Scientist: The surface this binder has to cover is a patch of helix and loop on a phosphoglycerate mutase family protein from Flavobacteriaceae, part greasy, part acidic, with an exposed tyrosine. The binder is a 71-residue helical minibinder.
Target sequence: MRTFLILMMGVLLMNCNTATPEIKDQTTTIYFIRHAEKDRSEPGEKNPSLTEKGLARAKRWSEIFKNITFNAIYSTDYTRTIETASPTAYTNNLDIIKYEPEELNTIEIFKKGYENVLVVGHSNTVPKLVNKLLKEDRYEDIEDNNNGNVYIVTLTNQEVVSVNLLTIK
Starting binder, the first reference: MEEELDEVHKEFAERAGNMSDEEREKLKKELAKKHLEKVAAVIPLTKTQEDYVYLLGYRRAERVEKELKAQ

Backbone model:
């Protein structure tokens, strides 16, 4: 409770090196995006790739993120989400870690002490993941024609301290 | 990488001429593979990164193909 560390006091100063371990706040920022524009020309295709517009957006994400050093990049195991993550994975020299939709392993993210993480998912699963971190139903499913949202969730000591939503056209 | 993609553009435009759709498809794959090989010779790549680099070459060639058909 009190920082025995300094022990505050003189007494605890006899043990000042051990009184209260210096606890650094662990801060993690998770960037959530939906996959970029998918090919819709084959309605029965369950795993479409990105369109040319979608590939341009995926590249644009890497340019927008160029001043962020990511420690990990997560994507669901779909062609469109992997392709969306790929330019940023390439520039960060990272593999893409696969995750099951709606089942992001945030415990591992926190254990690893990752500072910046990119998560690529889907119009319905990205808001659910964000809401789960917030512990409230703040965000609805992303509209079908919106591929530009980025949810920026900052956690300190595993508690959300801010969330911002930008829409990049 | 952009310089290598410019090479894909030029080579497809030069060679595609009167090729059939099947011949053009083979050419796109050939050029995508060549693009990947040039990038991989300079930078170590994971499999996911190789697939991405190959895709870029293929899609550049495909864009040129569409431009040629629109003329």

Colleague: On the target, the helices of that patch supply Glu52, Leu55, Lys59, Glu83, Ser86, Pro87, Ala89 and Tyr90, and the loops supply Ser49 to Thr51 and Asn93 to Ile96. Structures and binding effects here are all computed; none is a laboratory measurement. The starting binder has no reliably placed pose, so its contacts can't be read yet.

Scientist: Take the mutant V39I/T48S/A61L. Val39 is in the binder's second helix, Thr48 and Ala61 in its third. With no trusted pose, their old contacts are unknown. Do these small changes matter?

Colleague: The mutant is predicted to be neutral, so the starting binder stays the reference. The mutant isn't placed reliably either, and contacts can't explain the result.

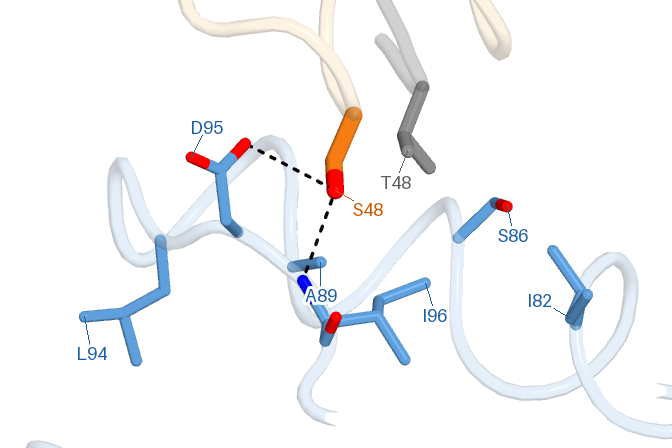
T48S, with the old side chain in gray, the new one in orange and nearby target residues, including Ala89, Asp95 and Ile96, in blue. Dashes in these pictures mark polar contacts in a single prediction; the text goes by what most predictions agree on, which may be fewer bonds.

Scientist: Next, Y54E on the third helix: a large aromatic ring becomes a short acidic chain. The tyrosine's contacts are again unknown. What happens?

Colleague: This substitution is predicted to strengthen binding, and Y54E joins the reference. Glu54 has no lasting contact with the target in the model. Perhaps a charged side chain simply suits a position facing water better than an aromatic one.

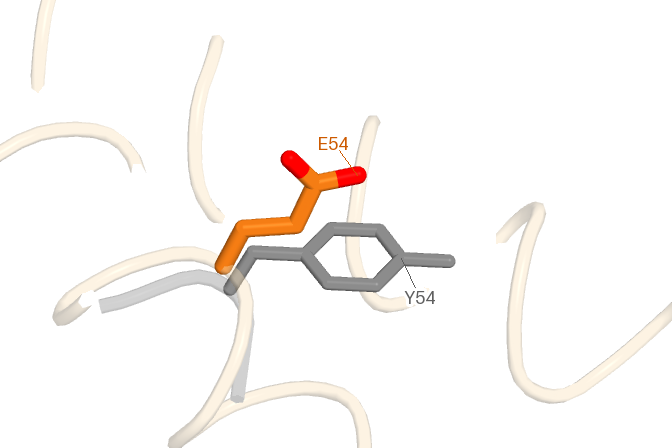
Y54E, with no target residue close enough to be drawn.

Scientist: The new reference has readable contacts. Thr46, in the loop before helix three, hydrogen-bonds to target Asp95 and rests against it. Lys47, at the start of the helix, only grazes Asp95, and Leu55 lies against target Glu83. How does T46Y/K47A/L55K fare?

Colleague: The modelled interaction gets much weaker, and the reference is unchanged. No dependable pose remains, so the new contacts are unknown. Tyrosine's bulk may not fit where threonine sat, but three substitutions arrive together and the blame can't be divided.

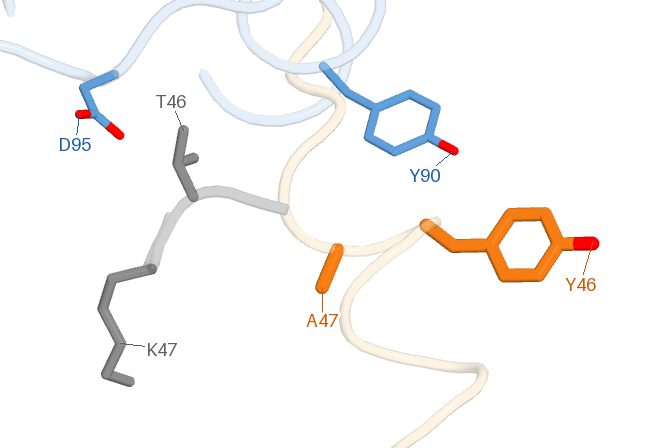
T46Y and K47A laid onto the earlier design's pose, with target Tyr90 and Asp95.

Scientist: H9E/H35A changes helices one and two. Neither histidine has a steady contact with the target. Can such positions count?

Colleague: The pair is predicted to be strongly beneficial, and both substitutions are carried forward. Glu9 and Ala35 don't touch the target steadily either. Nearby, binder Thr48 now rests against Asp95 while Thr46 loses its packing there. That exchange doesn't explain so large a gain, and the two changes can't be separated.

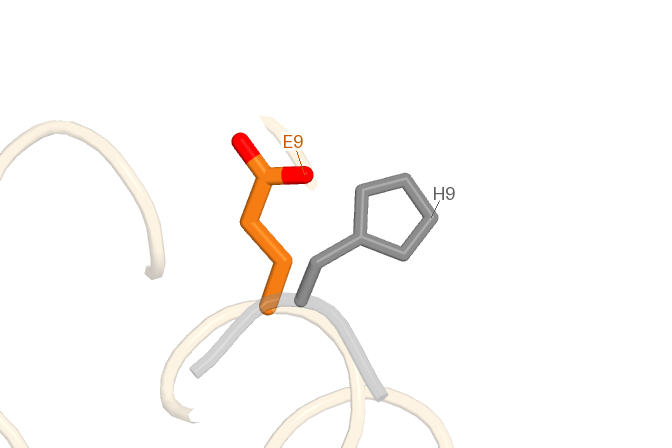
H9E, with no target residue close enough to be drawn.

Scientist: Now Q49F/R63K, both on helix three. Gln49 lies against target Tyr90, and its side chain hydrogen-bonds to Asn93 and to the backbone of Tyr90. Arg63 forms a salt bridge with target Glu52. Would an aromatic ring and a different positive charge serve?

Colleague: Binding is predicted to weaken sharply, so the reference stands. The binder settles in a different pose, where Phe49 lies against target Leu55, Ser86 and Pro87, and Lys63 holds nothing steadily. Phenylalanine can't replace glutamine's side-chain hydrogen bonds, which may contribute, though the pair leaves each share open.

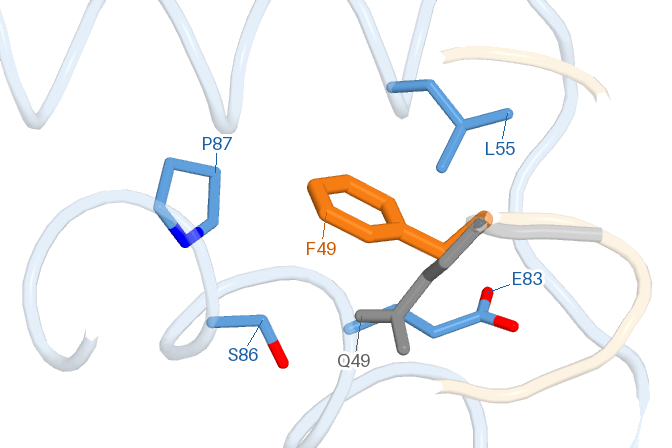
Q49F, the old binder laid onto the new pose, with target Leu55, Glu83, Ser86 and Pro87.

Scientist: What about L55F alone? Binder Leu55 sits on helix three against target Glu83.

Colleague: It is predicted to be strongly deleterious, and leucine stays. Phe55 keeps the Glu83 contact and adds target Leu55, but binder Thr48 loses its backbone hydrogen bond to Asp95 and its side-chain hydrogen bond to the backbone of Ile96. The larger ring may cost more in fit than it adds in contact.

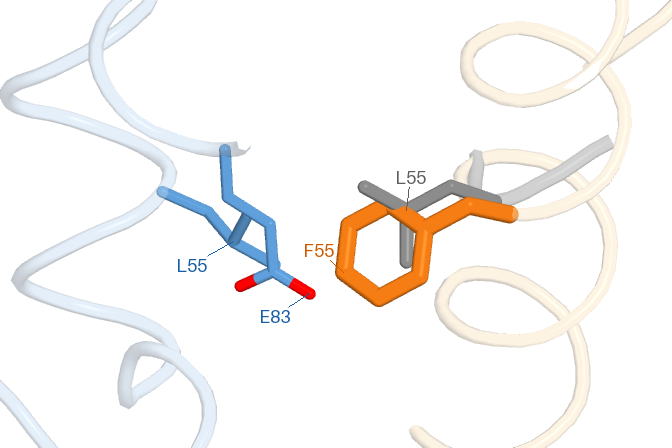
L55F, with target Leu55 and Glu83.

Scientist: Consider M1I/K47R/Q49E. Met1, at the binder's start, lies against target Tyr90; Lys47 grazes Asp95; Gln49 makes the Tyr90 and Asn93 contacts already described. Two of these changes look conservative.

Colleague: Even so, the modelled interaction becomes far weaker and the reference doesn't move. The pose is no longer dependable. Glutamate brings a negative charge to a spot where a neutral side chain was hydrogen-bonding, a possible cause, but the other two changes may share it.

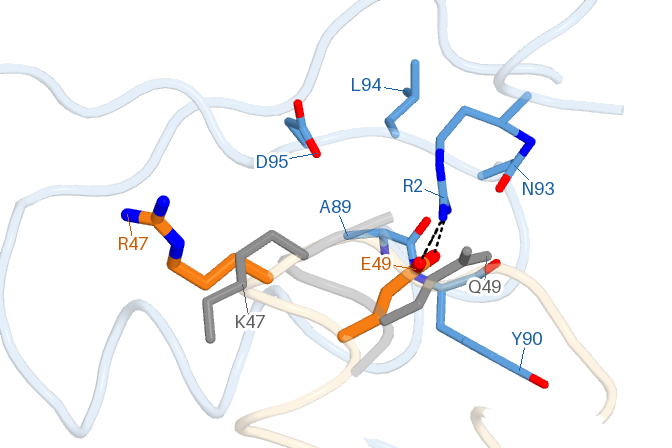
K47R and Q49E, with target residues including Tyr90, Asn93 and Asp95.

Scientist: L55F/R63Y puts two aromatic rings on helix three. The old leucine touches Glu83, and the old arginine pairs with Glu52.

Colleague: A large predicted loss of binding follows, and neither change is kept. The model gives no trustworthy contacts for the new rings. Tyrosine lacks the positive charge that arginine offers Glu52, which probably hurts, alongside whatever Phe55 costs.

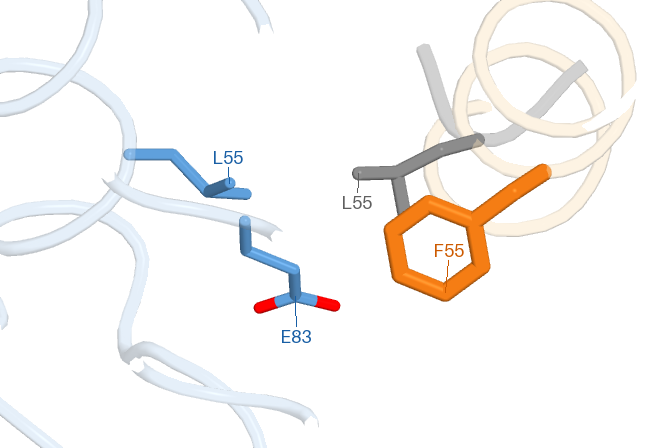
L55F, with target Leu55 and Glu83.

Scientist: And Q49L/V53D? Gln49 hydrogen-bonds around Tyr90 and Asn93, while Val53, one helical turn on, rests against Tyr90. Polar becomes greasy, and greasy becomes acidic.

Colleague: This mutant is predicted to be highly deleterious; the reference remains. Its placement is unreliable, so no new contacts can be named. The swap removes a hydrogen-bonding side chain and puts charge where a nonpolar one met an aromatic ring. Either could matter.

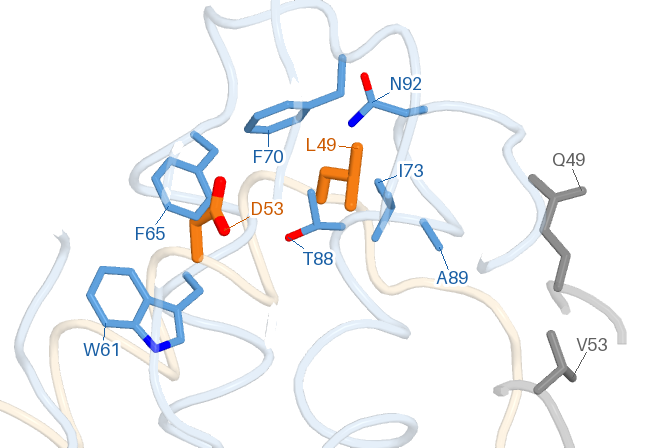
Q49L and V53D laid onto the earlier design's pose, with target residues including Trp61, Phe65, Phe70 and Ala89.

Scientist: R63K on its own keeps the positive charge facing target Glu52. Is charge enough?

Colleague: Apparently not: the substitution alone is predicted to weaken binding greatly, and Arg63 is retained. Lys63 has no steady partner in the model, although Thr46 regains packing against Asp95. Arginine's broader charged group may hold Glu52 more reliably than lysine's.

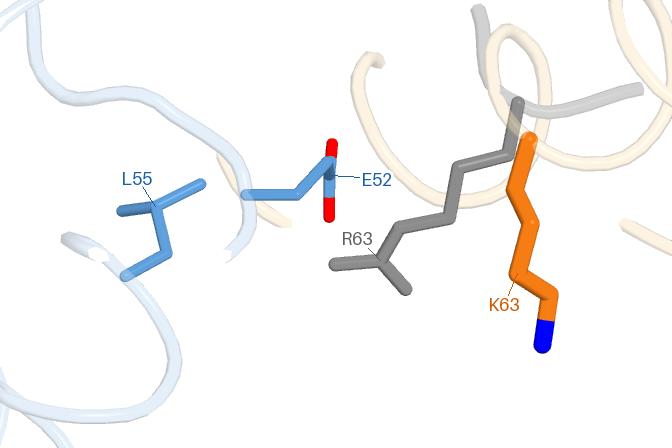
R63K, with target Glu52 and Leu55.

Scientist: Q49A/R59M/R63K trims more of helix three. Besides the Gln49 and Arg63 contacts, Arg59 makes a salt bridge with Glu52, hydrogen-bonds to the backbone of target Leu50 and lies against target Leu55.

Colleague: The modelled interaction is much weaker, so all three original residues stay. Ala49 still touches Tyr90 and Met59 still touches Leu55, but Lys63 finds no steady contact. Lys66 gains a salt bridge with Glu52, and Lys47 a backbone hydrogen bond to Asp95; Thr46 trades its hydrogen bond to Asp95 for packing. The likely problem is lost polar and charged contacts, with the shares unresolved.

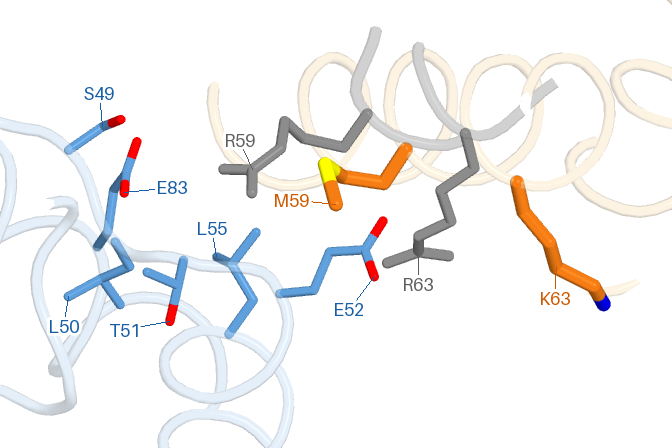
R59M and R63K, with target residues including Leu50, Glu52, Leu55 and Glu83.

Scientist: L45M is a single change in the loop before helix three. Leu45 makes only slight contact with target Tyr90. Better, worse or the same?

Colleague: It is predicted to be beneficial, and Met45 enters the reference. Its own contact with Tyr90 remains slight, while Lys47 gains a backbone hydrogen bond to Asp95. Methionine's flexible chain may let the loop settle better, but the contacts only hint at that.

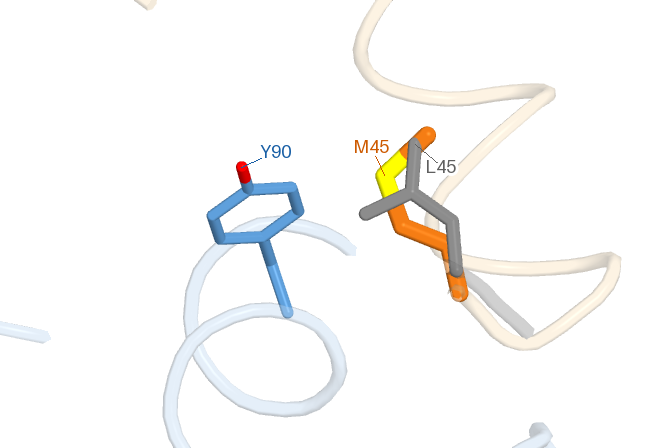
L45M, with target Tyr90.

Scientist: M19K/I43E/E50R alters two loop positions and one on helix three. None of the old residues touches the target steadily.

Colleague: Binding is predicted to strengthen again, and all three substitutions are carried forward. The new residues make no steady contact either. Met45 now lies firmly against Tyr90, while Thr46 loses its hydrogen bond to Asp95. Swapping two greasy side chains for charged ones may suit exposed positions, but the contacts don't settle the cause or separate the three.

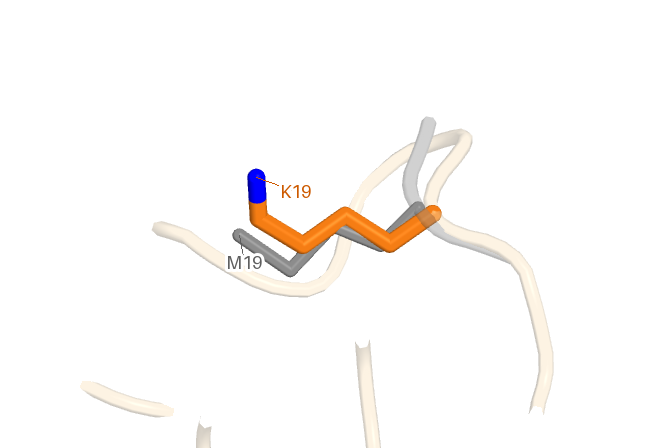
M19K, with no target residue close enough to be drawn.

Scientist: Y52I removes an aromatic ring from helix three. Tyr52 lies across target Ser86, Pro87 and Tyr90. Could a smaller greasy residue do its job?

Colleague: The predicted loss is large, and Tyr52 stays. With isoleucine the pose can't be trusted, so its contacts are unknown. Isoleucine is smaller and not aromatic, so it probably can't cover the same surface.

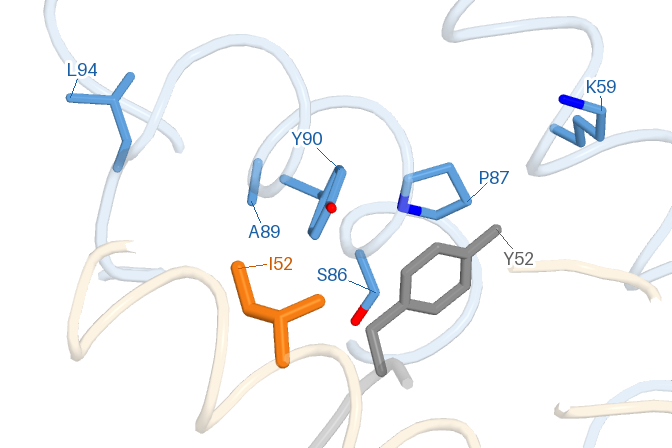
Y52I, with target residues including Ser86, Pro87 and Tyr90.

Scientist: The reference has changed since L55F was considered alone. Does the same substitution behave differently now? Leu55 still rests against Glu83.

Colleague: It is still predicted to be deleterious, though less severely, and leucine is kept. Phe55 again touches both target Leu55 and Glu83. As before, extra contact doesn't bring a gain, which fits a ring too large for the site.

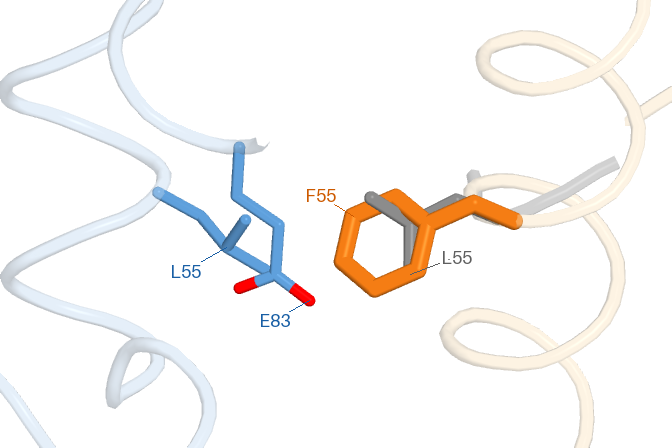
L55F in the later reference, with target Leu55 and Glu83.

Scientist: In K47Y/L55I, Lys47 offers Asp95 a backbone hydrogen bond and Leu55 touches Glu83. Isoleucine is about leucine's size, so is this milder?

Colleague: No, binding is predicted to weaken sharply, and the reference holds. Tyr47 keeps the backbone hydrogen bond, but Ile55 only brushes Glu83 and Met45 loses its packing against Tyr90. Isoleucine's different shape may reach Glu83 less well, though Tyr47 could be equally responsible.

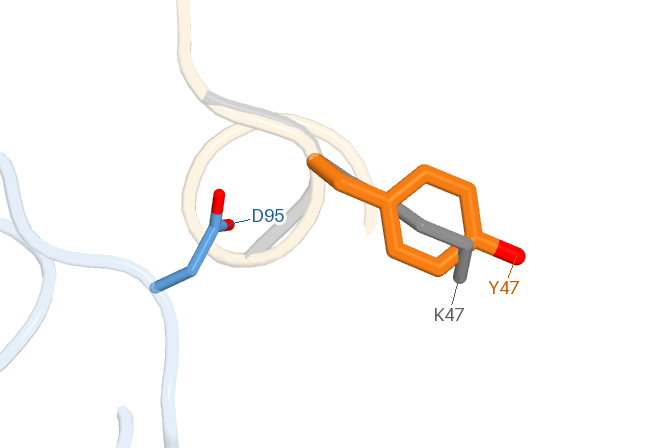
K47Y, with target Asp95.

Scientist: V53Y sets a tyrosine on helix three where Val53 rests against target Tyr90. Two aromatic rings might pair well.

Colleague: The model disagrees: the interaction gets far weaker, and valine stays. Tyr53 makes less contact with Tyr90 than Val53 does. The larger side chain probably doesn't fit the space.

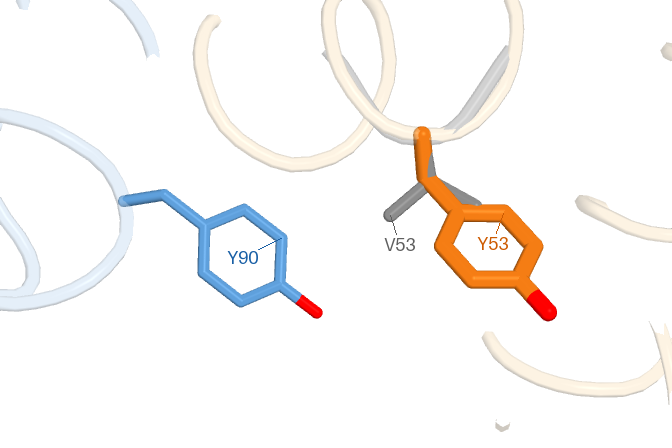
V53Y, with target Tyr90.

Scientist: V53T/L55D makes both positions more polar. Val53 touches Tyr90, and Leu55 touches Glu83.

Colleague: The pair is predicted to be strongly deleterious, so neither is adopted. Thr53 only skims Tyr90, and Asp55 sits near Glu83 with the same negative charge. Arg59 gives up its salt bridge with Glu52 for one with Glu83 and a hydrogen bond to target Ser49. Repulsion at position 55 is a likely contributor, but Thr53 may add to the loss.

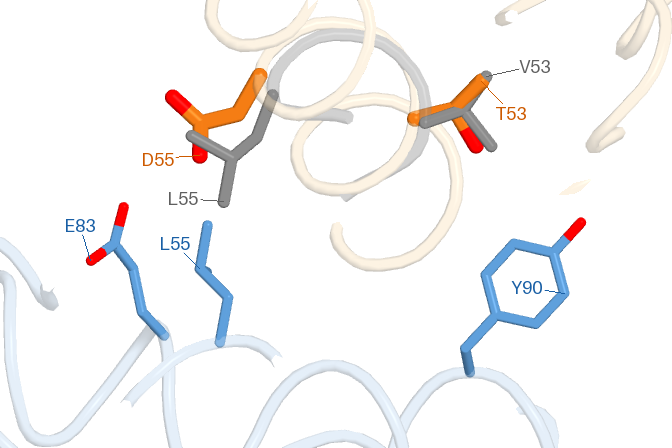
V53T and L55D, with target Leu55, Glu83 and Tyr90.

Scientist: Which sequence is the best overall?

Colleague: The reference that emerges with M19K/I43E/E50R. It also carries Y54E, H9E/H35A and L45M, and is predicted to bind far better than the starting binder, with a confidently modelled interface.
Best design: MEEELDEVEKEFAERAGNKSDEEREKLKKELAKKALEKVAAVEPMTKTQRDYVELLGYRRAERVEKELKAQ

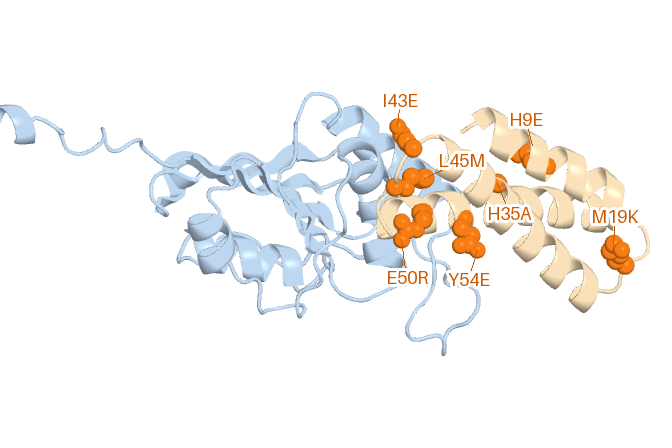
The whole complex, target in pale blue and binder in pale orange, with side chains that differ from the start as orange spheres.

Scientist: So what does this target want from a binder?

Colleague: The predictions favor a third helix that meets the target with a precise mix of side chains. Position 52 wants a broad aromatic: tyrosine covers Ser86, Pro87 and Tyr90, and isoleucine fails there. Position 53 wants a compact nonpolar residue such as valine against Tyr90; tyrosine fails alone, while aspartate and threonine appear only in losing combinations.

Position 55 favors leucine beside Glu83. Phenylalanine loses in both references; lysine, isoleucine and aspartate also lose, but always with company. Position 63 wants arginine for Glu52, since even lysine is predicted to be much worse. Arg59 supports the same acidic residue, though its value is never isolated. Gln49 seems worth keeping for its hydrogen bonds around Tyr90 and Asn93, but every replacement there comes with other changes.

Scientist: And the start of that helix?

Colleague: Methionine at 45 is favored against Tyr90. Thr48 bonds with Asp95 and Ile96 in the final model, but its only substitution comes before any reliable pose, so its importance is untested. Away from the interface, charged residues at 19, 43, 50 and 54 accompany predicted gains, as does H9E/H35A, for reasons the contacts don't show. What to avoid is oversized rings at 53 and 55, loss of arginine at 63, and, more tentatively, negative charge near Glu83. Binder Glu62 already sits close to Glu52 with like charge, an untested weak spot.